Engineer: The target is a DUF4373 domain-containing protein from Pseudomonadota, possibly just one domain of it: MDEYNKNRKDIHILNGKLFYNIEIFGDYLAQREKYKSHKGLDAVHFYLVCKYGWLPSVARSLSFDDLNFLLAEEMHGWTLPPEAR

The starting antibody Fv, with heavy (HC) and light (LC) chains each numbered sequentially: VH: DVQLQESGPSLVKPSQTLSLTCSVTGDFDPNDRWSWIRKFPGNRLEYMGYVDFRDETGYNPSLKSRISITRDTSKNQYYLDLNSVTTEDTATYYCANNGSIYWGQGTLVTVSA VL: DIVLTQSPATLSVTPGNSVSLSCRASQSVSEFLHWYQQKSHESPRLLIKYATRRASGIPSRFRGRGRGTRFRLSINSVETEDFGMYFCQQVYEFPQTFGGGTKLEIK

Predicted starting complex, target first:
């Protein structure tokens, strides 16, 4: 595999892992906050709505980069639970 | 805890611009959406608009292009400008943290000749 | 704009009794409705966020219920400090709107 294709493949794999981590973090938030109807990415959006007072449409429009920025301190030291590995 | 304090003139003449400042101190999140809300005589509340951490704003269409909300993050201050006021703009003006339970004390602004 | 209609406009109650306040939306706001209390010469105080979630420090005698277009705020065993104005606010769609309020007063 040439260096160009290897690098772009590795970037896609990394991005997929980061997105998966955010979805599993959403499940953690749903449990922590005792959400009854929100999980995964939806729970991340609802958490941010509650935390910052945004309208739901604003939270759902956040880019992946925005989500990583906003969650960085919350996710510091957090790791995937064994069942999600 | 977050403390919000409105400041500005209590009396403004018709056709002038109403300018208010919200000063924020304490343990606040700079990513919060910051809002201006007013309460008219007779207990009617109106959401005026907001500014967020990306400097995106939204303004109540009832205020049309008369309203401007800005911020200065170096001072932790949020500003309301309402142009071309009339006596109908007489109200108590509040700033509020849109992601928390805190409202400022409110400031009564009277628009009178 | 989404219109919120609160009823009754005034509610007279003897301390110790329970009351229920109504807020109806002109279209669905899902769970995105807040309740506030405002006493004379004070700023609004958030009681219930997102229809059912008590704000920090709010006594358990305050309960929110509802989803969609119909919402209620219940106050079990009203205390003398509970008298004042109560407002609902939708936080679903811009511009966020408020109800006209319910005055809770001593009977």
């Amino acid at each position: 595999m040439d260096e160009y294709n290897k690098n772009r493949k590795d970037i896609h794999i990394l991005n997929g892992k980061l997105f998966y981590n955010i979805e599993i973090f959403g499940d953690y938030l749903a449990q922590r906050e005792k959400y009854k109807s929100h999980k995964g990415l939806d729970a991340v959006h609802f958490y941010l709505v509650c935390k910052y007072g945004w309208l739901p449409s604003v939270a759902r429009s956040l880019s992946f980069d925005d989500l990583n920025f906003l969650l960085a301190e919350e996710m510091h030291g957090w790791t995937l639970p064994p069942e999600a590995r | 805890d977050v403390q919000l304090q409105e400041s500005g003139p209590s009396l403004v003449k018709p056709s002038q611009t109403l300018s208010l400042t919200c000063s924020v101190t304490g343990d606040f999140d700079p990513n919060d959406r910051w809002s201006w809300i007013r309460k008219f005589p007779g207990n009617r509340l109106e959401y005026m608009g907001y500014v967020d951490f990306r400097d995106e704003t939204g303004y109540n269409p009832s205020l049309k292009s008369r309203i401007s909300i800005t911020r200065d993050t170096s001072k932790n201050q949020y500003y309301l400008d309402l142009n071309s006021v009339t006596t109908e703009d007489t109200a108590t003006y509040y700033c509020a943290n849109n992601g928390s339970i805190y409202w400022g004390q409110g400031t009564l602004v009277t628009v009178s000749a | 704009d989404i219109v919120l209609t609160q009823s009754p406009a005034t509610l007279s109650v003897t301390p110790g009794n329970s009351v229920s306040l109504s807020c109806r939306a002109s279209q669905s706001v899902s769970e995105f409705l807040h309740w506030y209390q405002q006493k004379s010469h004070e700023s609004p105080r958030l009681l219930i966020k997102y229809a059912t979630r008590r704000a920090s420090g709010i006594p358990s005698r305050f309960r929110g219920r509802g989803r969609g277009t119909r919402f209620r705020l219940s106050i079990n065993s009203v205390e003398t400090e509970d008298f004042g104005m109560y407002f609902c606010q939708q936080v679903y769609e811009f511009p966020q709107t408020f109800g006209g309020g319910t005055k809770l007063e001593i009977k």

Analyst: Every structure and outcome here comes from computation, not from experimental measurement.

Engineer: The first mutant is HC Gly99Asn/LC Phe32Pro. In the parent, Gly99 makes a backbone-to-backbone hydrogen bond with target Tyr52, and Phe32 rests against target Phe46, Val49 and Pro56. How does it fare?

Analyst: It ranks far worse, and no reliable bound structure emerges. A side chain at HC 99 may crowd the close backbone approach, while proline removes an aromatic ring from a hydrophobic patch and may distort its loop. Either could be responsible.

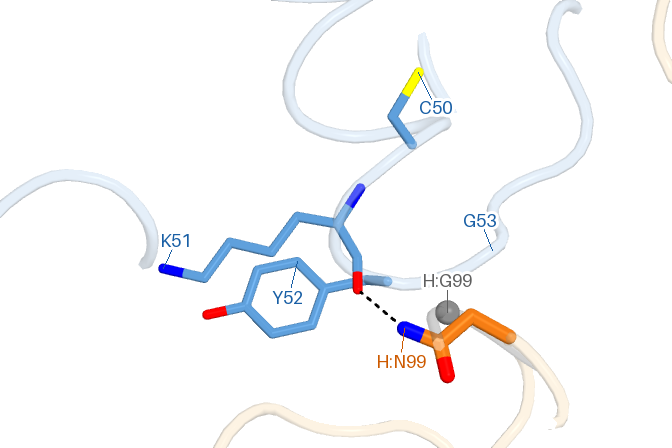
HC Gly99Asn beside target Cys50, Lys51, Tyr52 and Gly53, with the old side chain in gray, the new one in orange and target residues in blue. Dashes in these pictures mark polar contacts in a single prediction; the text counts only contacts that most of the models share.

Engineer: What about HC Gly99Leu/LC Tyr92Leu? The same glycine is replaced, along with a tyrosine that only grazes target Leu55 and Pro56.

Analyst: This also ranks far worse, again without a dependable placement on the target. Both mutants put a side chain at HC 99, which suggests limited room there, though each carries a second edit.

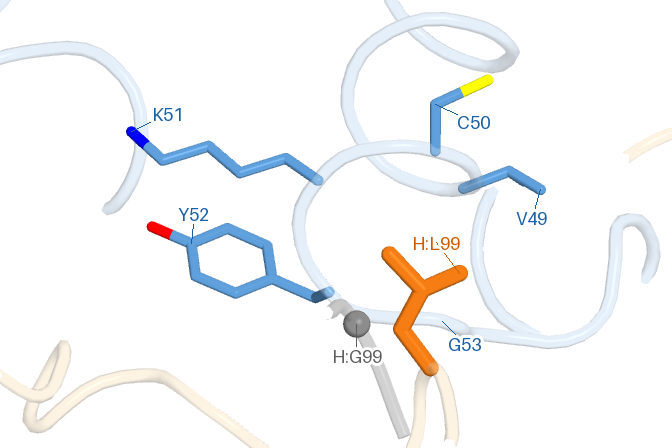
HC Gly99Leu with target Val49, Cys50, Lys51, Tyr52 and Gly53.

Engineer: HC Arg54 sits at the fringe of target Val58, Leu62 and Asp66. What does Arg54Lys do?

Analyst: The ranking is about the same, so the parent stays. The lysine forms a salt bridge with target Asp66, while HC Asn31 loses contact with target Leu70. Either positive side chain seems acceptable near this aspartate.

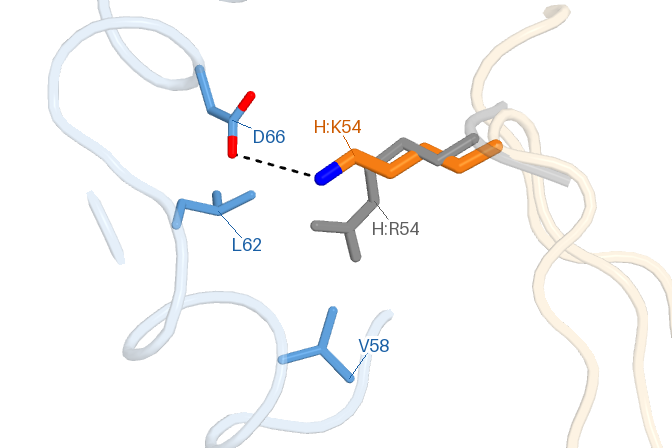
HC Arg54Lys with target Val58, Leu62 and Asp66.

Engineer: And HC Asp52Met? That aspartate, in CDR-H2, has no consistent contact with the target.

Analyst: It ranks better and becomes the parent. The methionine lies against target Trp54, although HC Asn31 no longer packs against target Leu70, nor HC Asn98 against target Gly53. A flexible, nonpolar side chain probably suits the tryptophan ring better than a short, charged one that is costly to strip of water.

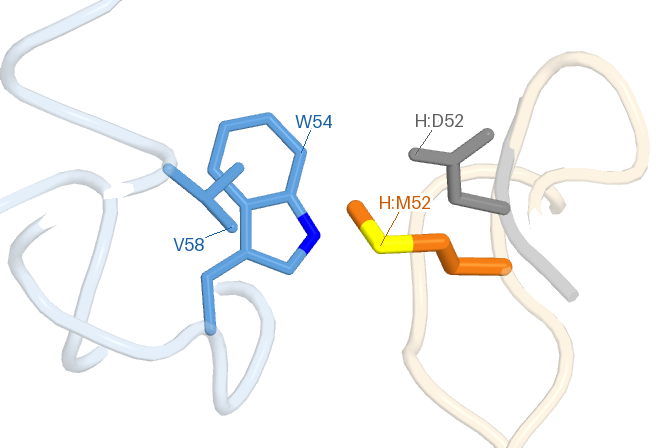
HC Asp52Met with target Trp54 and Val58.

Engineer: Take HC Asp32Ser/Ser100Ala. Asp32 brushes target Lys51 and Tyr52, and Ser100 has no stable contact.

Analyst: There is no real change in rank, and neither edit is kept. Ser32 brushes the same residues, and Ala100 still makes no lasting contact, so the interface has little to respond to.

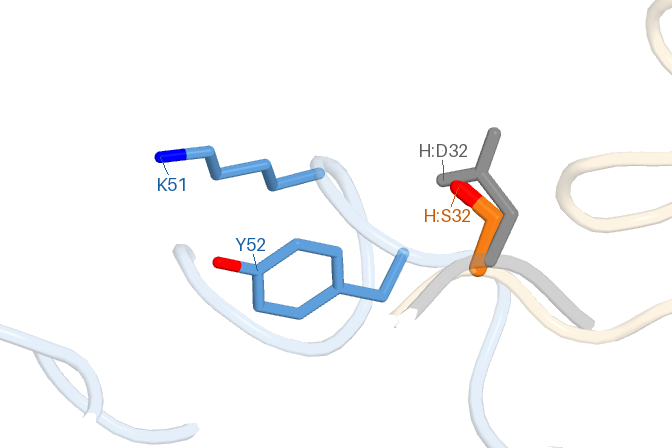
HC Asp32Ser with target Lys51 and Tyr52.

Engineer: LC Val91, in CDR-L3, makes only glancing contact with target Leu55 and Pro56. How does Val91Gly compare?

Analyst: Worse than the parent. The glancing contacts remain, but HC Asn98 loses a hydrogen bond to the backbone of target Gly53. The valine may support the neighboring loops, and glycine would leave a gap and add flexibility.

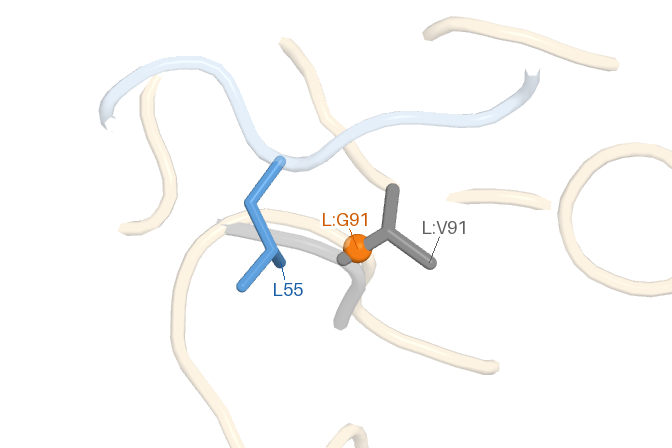
LC Val91Gly with target Leu55.

Engineer: In the same loop, LC Glu93 just reaches target Leu55. What happens with Glu93Phe?

Analyst: That mutant ranks worse. The new ring hardly engages the leucine. LC Phe94 now packs against it instead, and HC Asn98 trades its hydrogen bond to target Gly53 for simple packing. The edit may shift the loops while leaving a hydrophobic side chain without a partner.

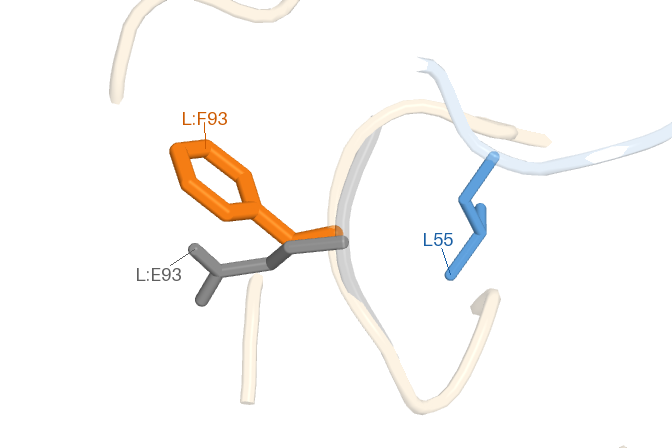
LC Glu93Phe with target Leu55.

Engineer: Consider HC Asn31Thr/Arg54Met. In the current parent, Asn31 lies against target Tyr52 and has a backbone hydrogen bond to target Trp54, while Arg54 forms a salt bridge with target Asp66.

Analyst: The pair ranks far worse. Thr31 keeps the tyrosine contact but not the hydrogen bond, and Met54 finds no steady partner. HC Arg33 also loses its backbone hydrogen bond with target Tyr52, and HC Phe53 comes off target Trp54. Losing the positive charge that lysine preserved could matter, but so could the threonine.

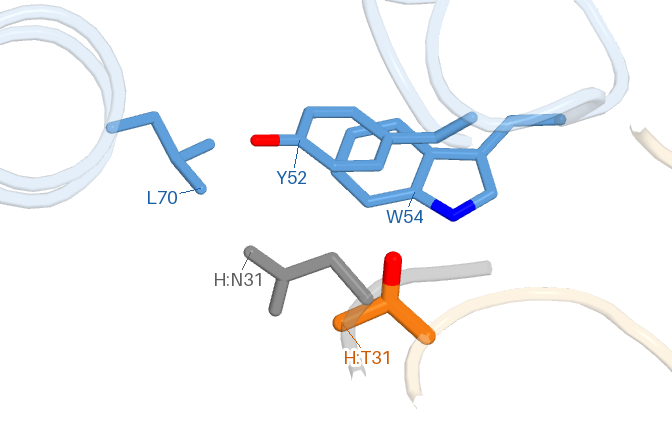
HC Asn31Thr with target Tyr52, Trp54 and Leu70.

Engineer: How about HC Gly99Gln/LC Tyr50Arg? Gly99 now only skims target Tyr52 and Gly53. LC Tyr50 sits against target Phe46, Val49 and Cys50, and hydrogen bonds to the Val49 backbone.

Analyst: Far worse is where it ranks. Gln99 does pack against target Tyr52 and bond to the backbone of target Lys51, and new packing appears at target Leu55, Val58 and Leu62. But Arg50 retains only the Cys50 contact, and the hydrogen bonds from HC Arg33 to target Tyr52 and LC Glu31 to target His38 disappear. Arginine is probably a poor substitute on this nonpolar helix surface, and glutamine may displace its neighbors. The two effects cannot be separated.

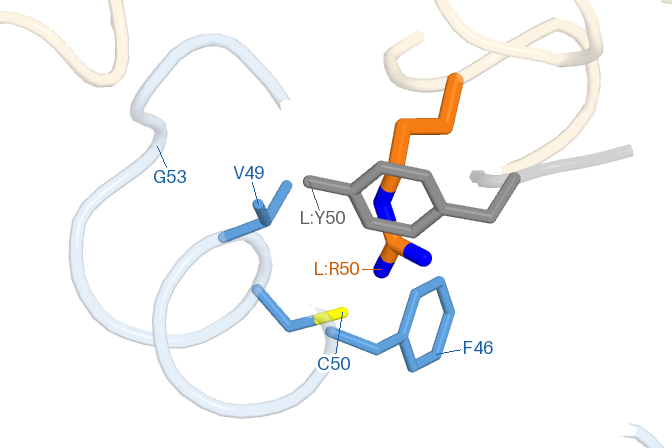
LC Tyr50Arg with target Phe46, Val49, Cys50 and Gly53.

Engineer: LC Glu31 hydrogen bonds to target His38 and leans on target Phe46. What comes of Glu31Trp?

Analyst: It drops to a far worse rank. The tryptophan packs against His38, but both the hydrogen bond and the Phe46 contact are gone, as is the bond from HC Asn98 to target Gly53. Extra HC packing at target Val58, Leu62 and Leu70 does not compensate. The histidine appears to favor a compact polar partner over a bulky ring.

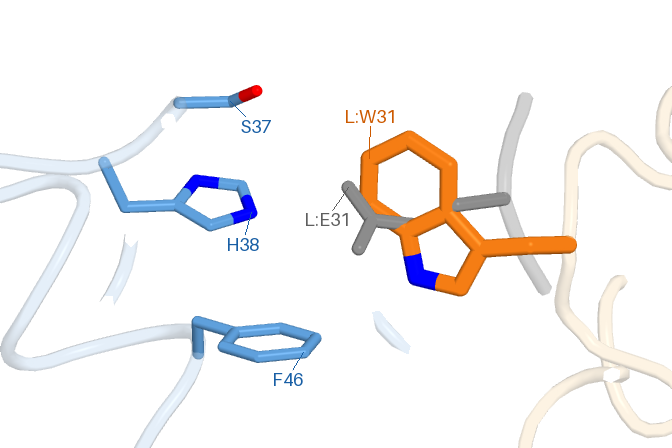
LC Glu31Trp with target Ser37, His38 and Phe46.

Engineer: What about HC Asp29Ser/Asp32Ser, both in CDR-H1? Asp29 rests on target Tyr52, and Asp32 lightly touches target Lys51 and Tyr52.

Analyst: This mutant ranks better, and both edits pass into the parent. Ser29 keeps the tyrosine contact, Ser32 now also brushes target Trp54, and HC Met52 gains packing against target Val58, though HC Asn98 loses its bond to target Gly53. Small, neutral side chains may settle more easily beside these aromatic rings. Asp32Ser made no difference when paired with Ser100Ala, but neither serine appears alone, so the credit goes to the pair.

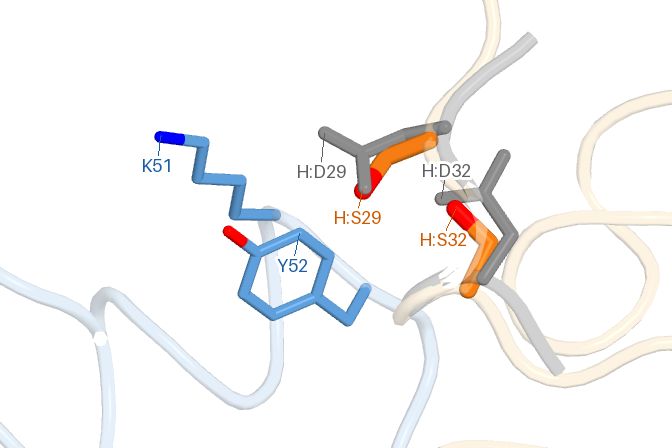
HC Asp29Ser/Asp32Ser with target Lys51 and Tyr52.

Engineer: LC Arg53, in CDR-L2, lies against target Tyr35 and Phe46. What does Arg53Leu give?

Analyst: It ranks about level with the parent and is not kept. The shorter leucine makes no consistent target contact, which suggests that the arginine's packing contributes little.

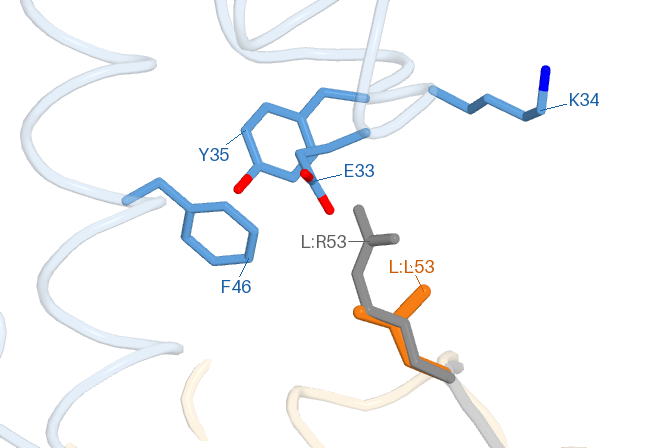
LC Arg53Leu with target Glu33, Lys34, Tyr35 and Phe46.

Engineer: Then HC Asn98Leu/LC Tyr92Ile. Asn98 currently bonds to the backbone of target Lys51 and packs against target Tyr52, while LC Tyr92 rests on target Pro56.

Analyst: The rank hardly moves, so the parent stands. Leu98 gives up the hydrogen bond but packs against target Tyr52 and Gly53, and Ile92 only grazes target Leu55 and Pro56. At target Val49, LC Phe32 loses its packing and LC Tyr50 its hydrogen bond. The leucine's packing may offset these losses, or those particular contacts may be dispensable.

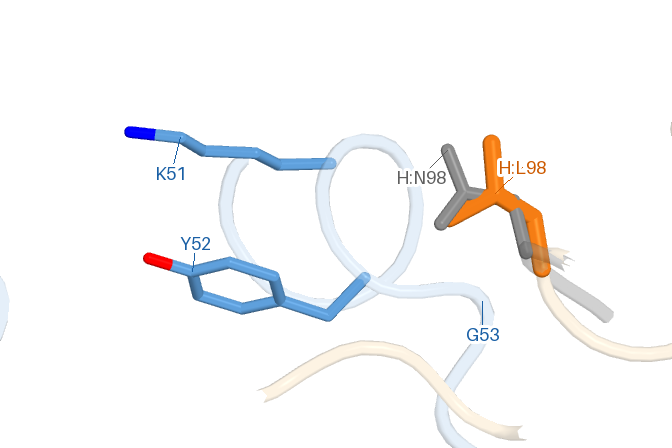
HC Asn98Leu with target Lys51, Tyr52 and Gly53.

Engineer: And HC Trp34Gln/LC Phe94Asn? Trp34 has no regular target contact, and Phe94 is only marginally in touch with target Leu55.

Analyst: Together they rank better, giving a new parent. Neither new side chain adds a contact. Elsewhere, HC Ser32 settles against target Tyr52, HC Phe53 reaches target Leu70, and HC Asn98 moves its hydrogen bond from the backbone of target Lys51 to that of Gly53. LC Arg53 lets go of target Tyr35. Removing bulky rings may let the loops reseat, but the contacts do not show how, or which edit matters.

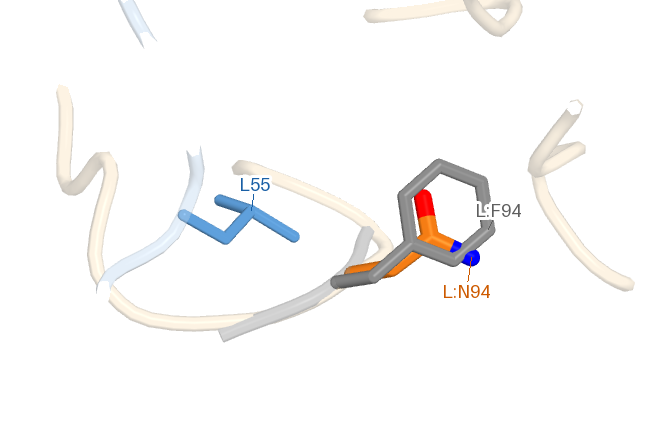
LC Phe94Asn with target Leu55.

Engineer: LC Phe32, in CDR-L1, still sits against target Phe46, Val49 and Pro56. How does Phe32Asp fare?

Analyst: It ranks far worse. The aspartate scarcely reaches Pro56. LC Glu31 and Arg53 both come off target Phe46, and LC Tyr92 leaves target Pro56, while HC Arg33 picks up target Leu55. This single edit suggests that the ring anchors its neighbors on a hydrophobic patch where a small, charged group cannot, which also fits the earlier proline mutant.

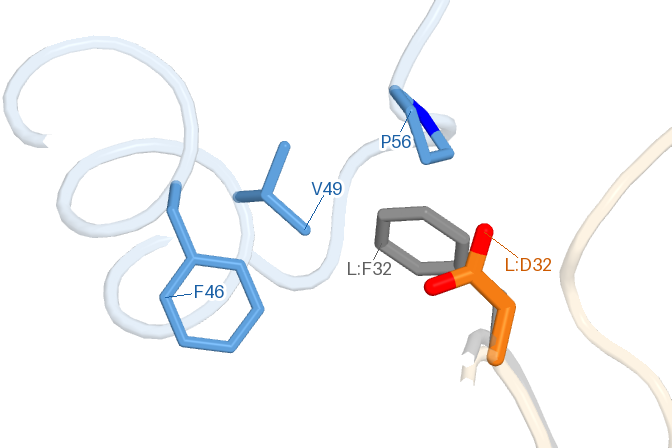
LC Phe32Asp with target Phe46, Val49 and Pro56.

Engineer: Which design comes out best overall?

Analyst: The one carrying HC Asp29Ser/Asp32Ser/Trp34Gln/Asp52Met and LC Phe94Asn. It ranks far better than the start, with a confidently predicted interface: VH: DVQLQESGPSLVKPSQTLSLTCSVTGDFSPNSRQSWIRKFPGNRLEYMGYVMFRDETGYNPSLKSRISITRDTSKNQYYLDLNSVTTEDTATYYCANNGSIYWGQGTLVTVSA VL: DIVLTQSPATLSVTPGNSVSLSCRASQSVSEFLHWYQQKSHESPRLLIKYATRRASGIPSRFRGRGRGTRFRLSINSVETEDFGMYFCQQVYENPQTFGGGTKLEIK

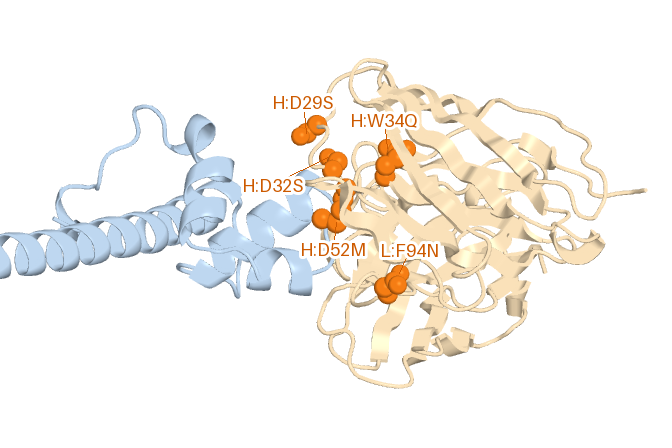
The whole final complex, with the target in pale blue, the binder in pale orange and side chains that differ from the start as orange spheres.

Engineer: So what does this target want from a binder?

Analyst: On the light chain, the predictions favor aromatic rings at LC 32 and 50, covering target Phe46, Val49, Cys50 and Pro56, and a hydrogen-bonding glutamate at LC 31 for target His38. On the heavy chain, they favor nonpolar side chains at HC 52 and 53 against target Trp54, Val58 and Leu70, and a positive charge at HC 54 near target Asp66. Small, neutral residues at HC 29 and 32 are favored as a pair beside target Tyr52, where HC Asn31 and Arg33 supply hydrogen bonds. Glutamine at HC 34 and asparagine at LC 94 are likewise favored together, while LC 53 and HC 98 appear more tolerant.

The predictions argue against charge on the hydrophobic patch, bulky rings at LC 31 or 93, and glycine at LC 91. Glycine looks safest at HC 99, although its replacements always came with another edit. Extra packing does not by itself raise predicted affinity, especially when it comes at the cost of the aromatic anchors or the hydrogen bonds around them.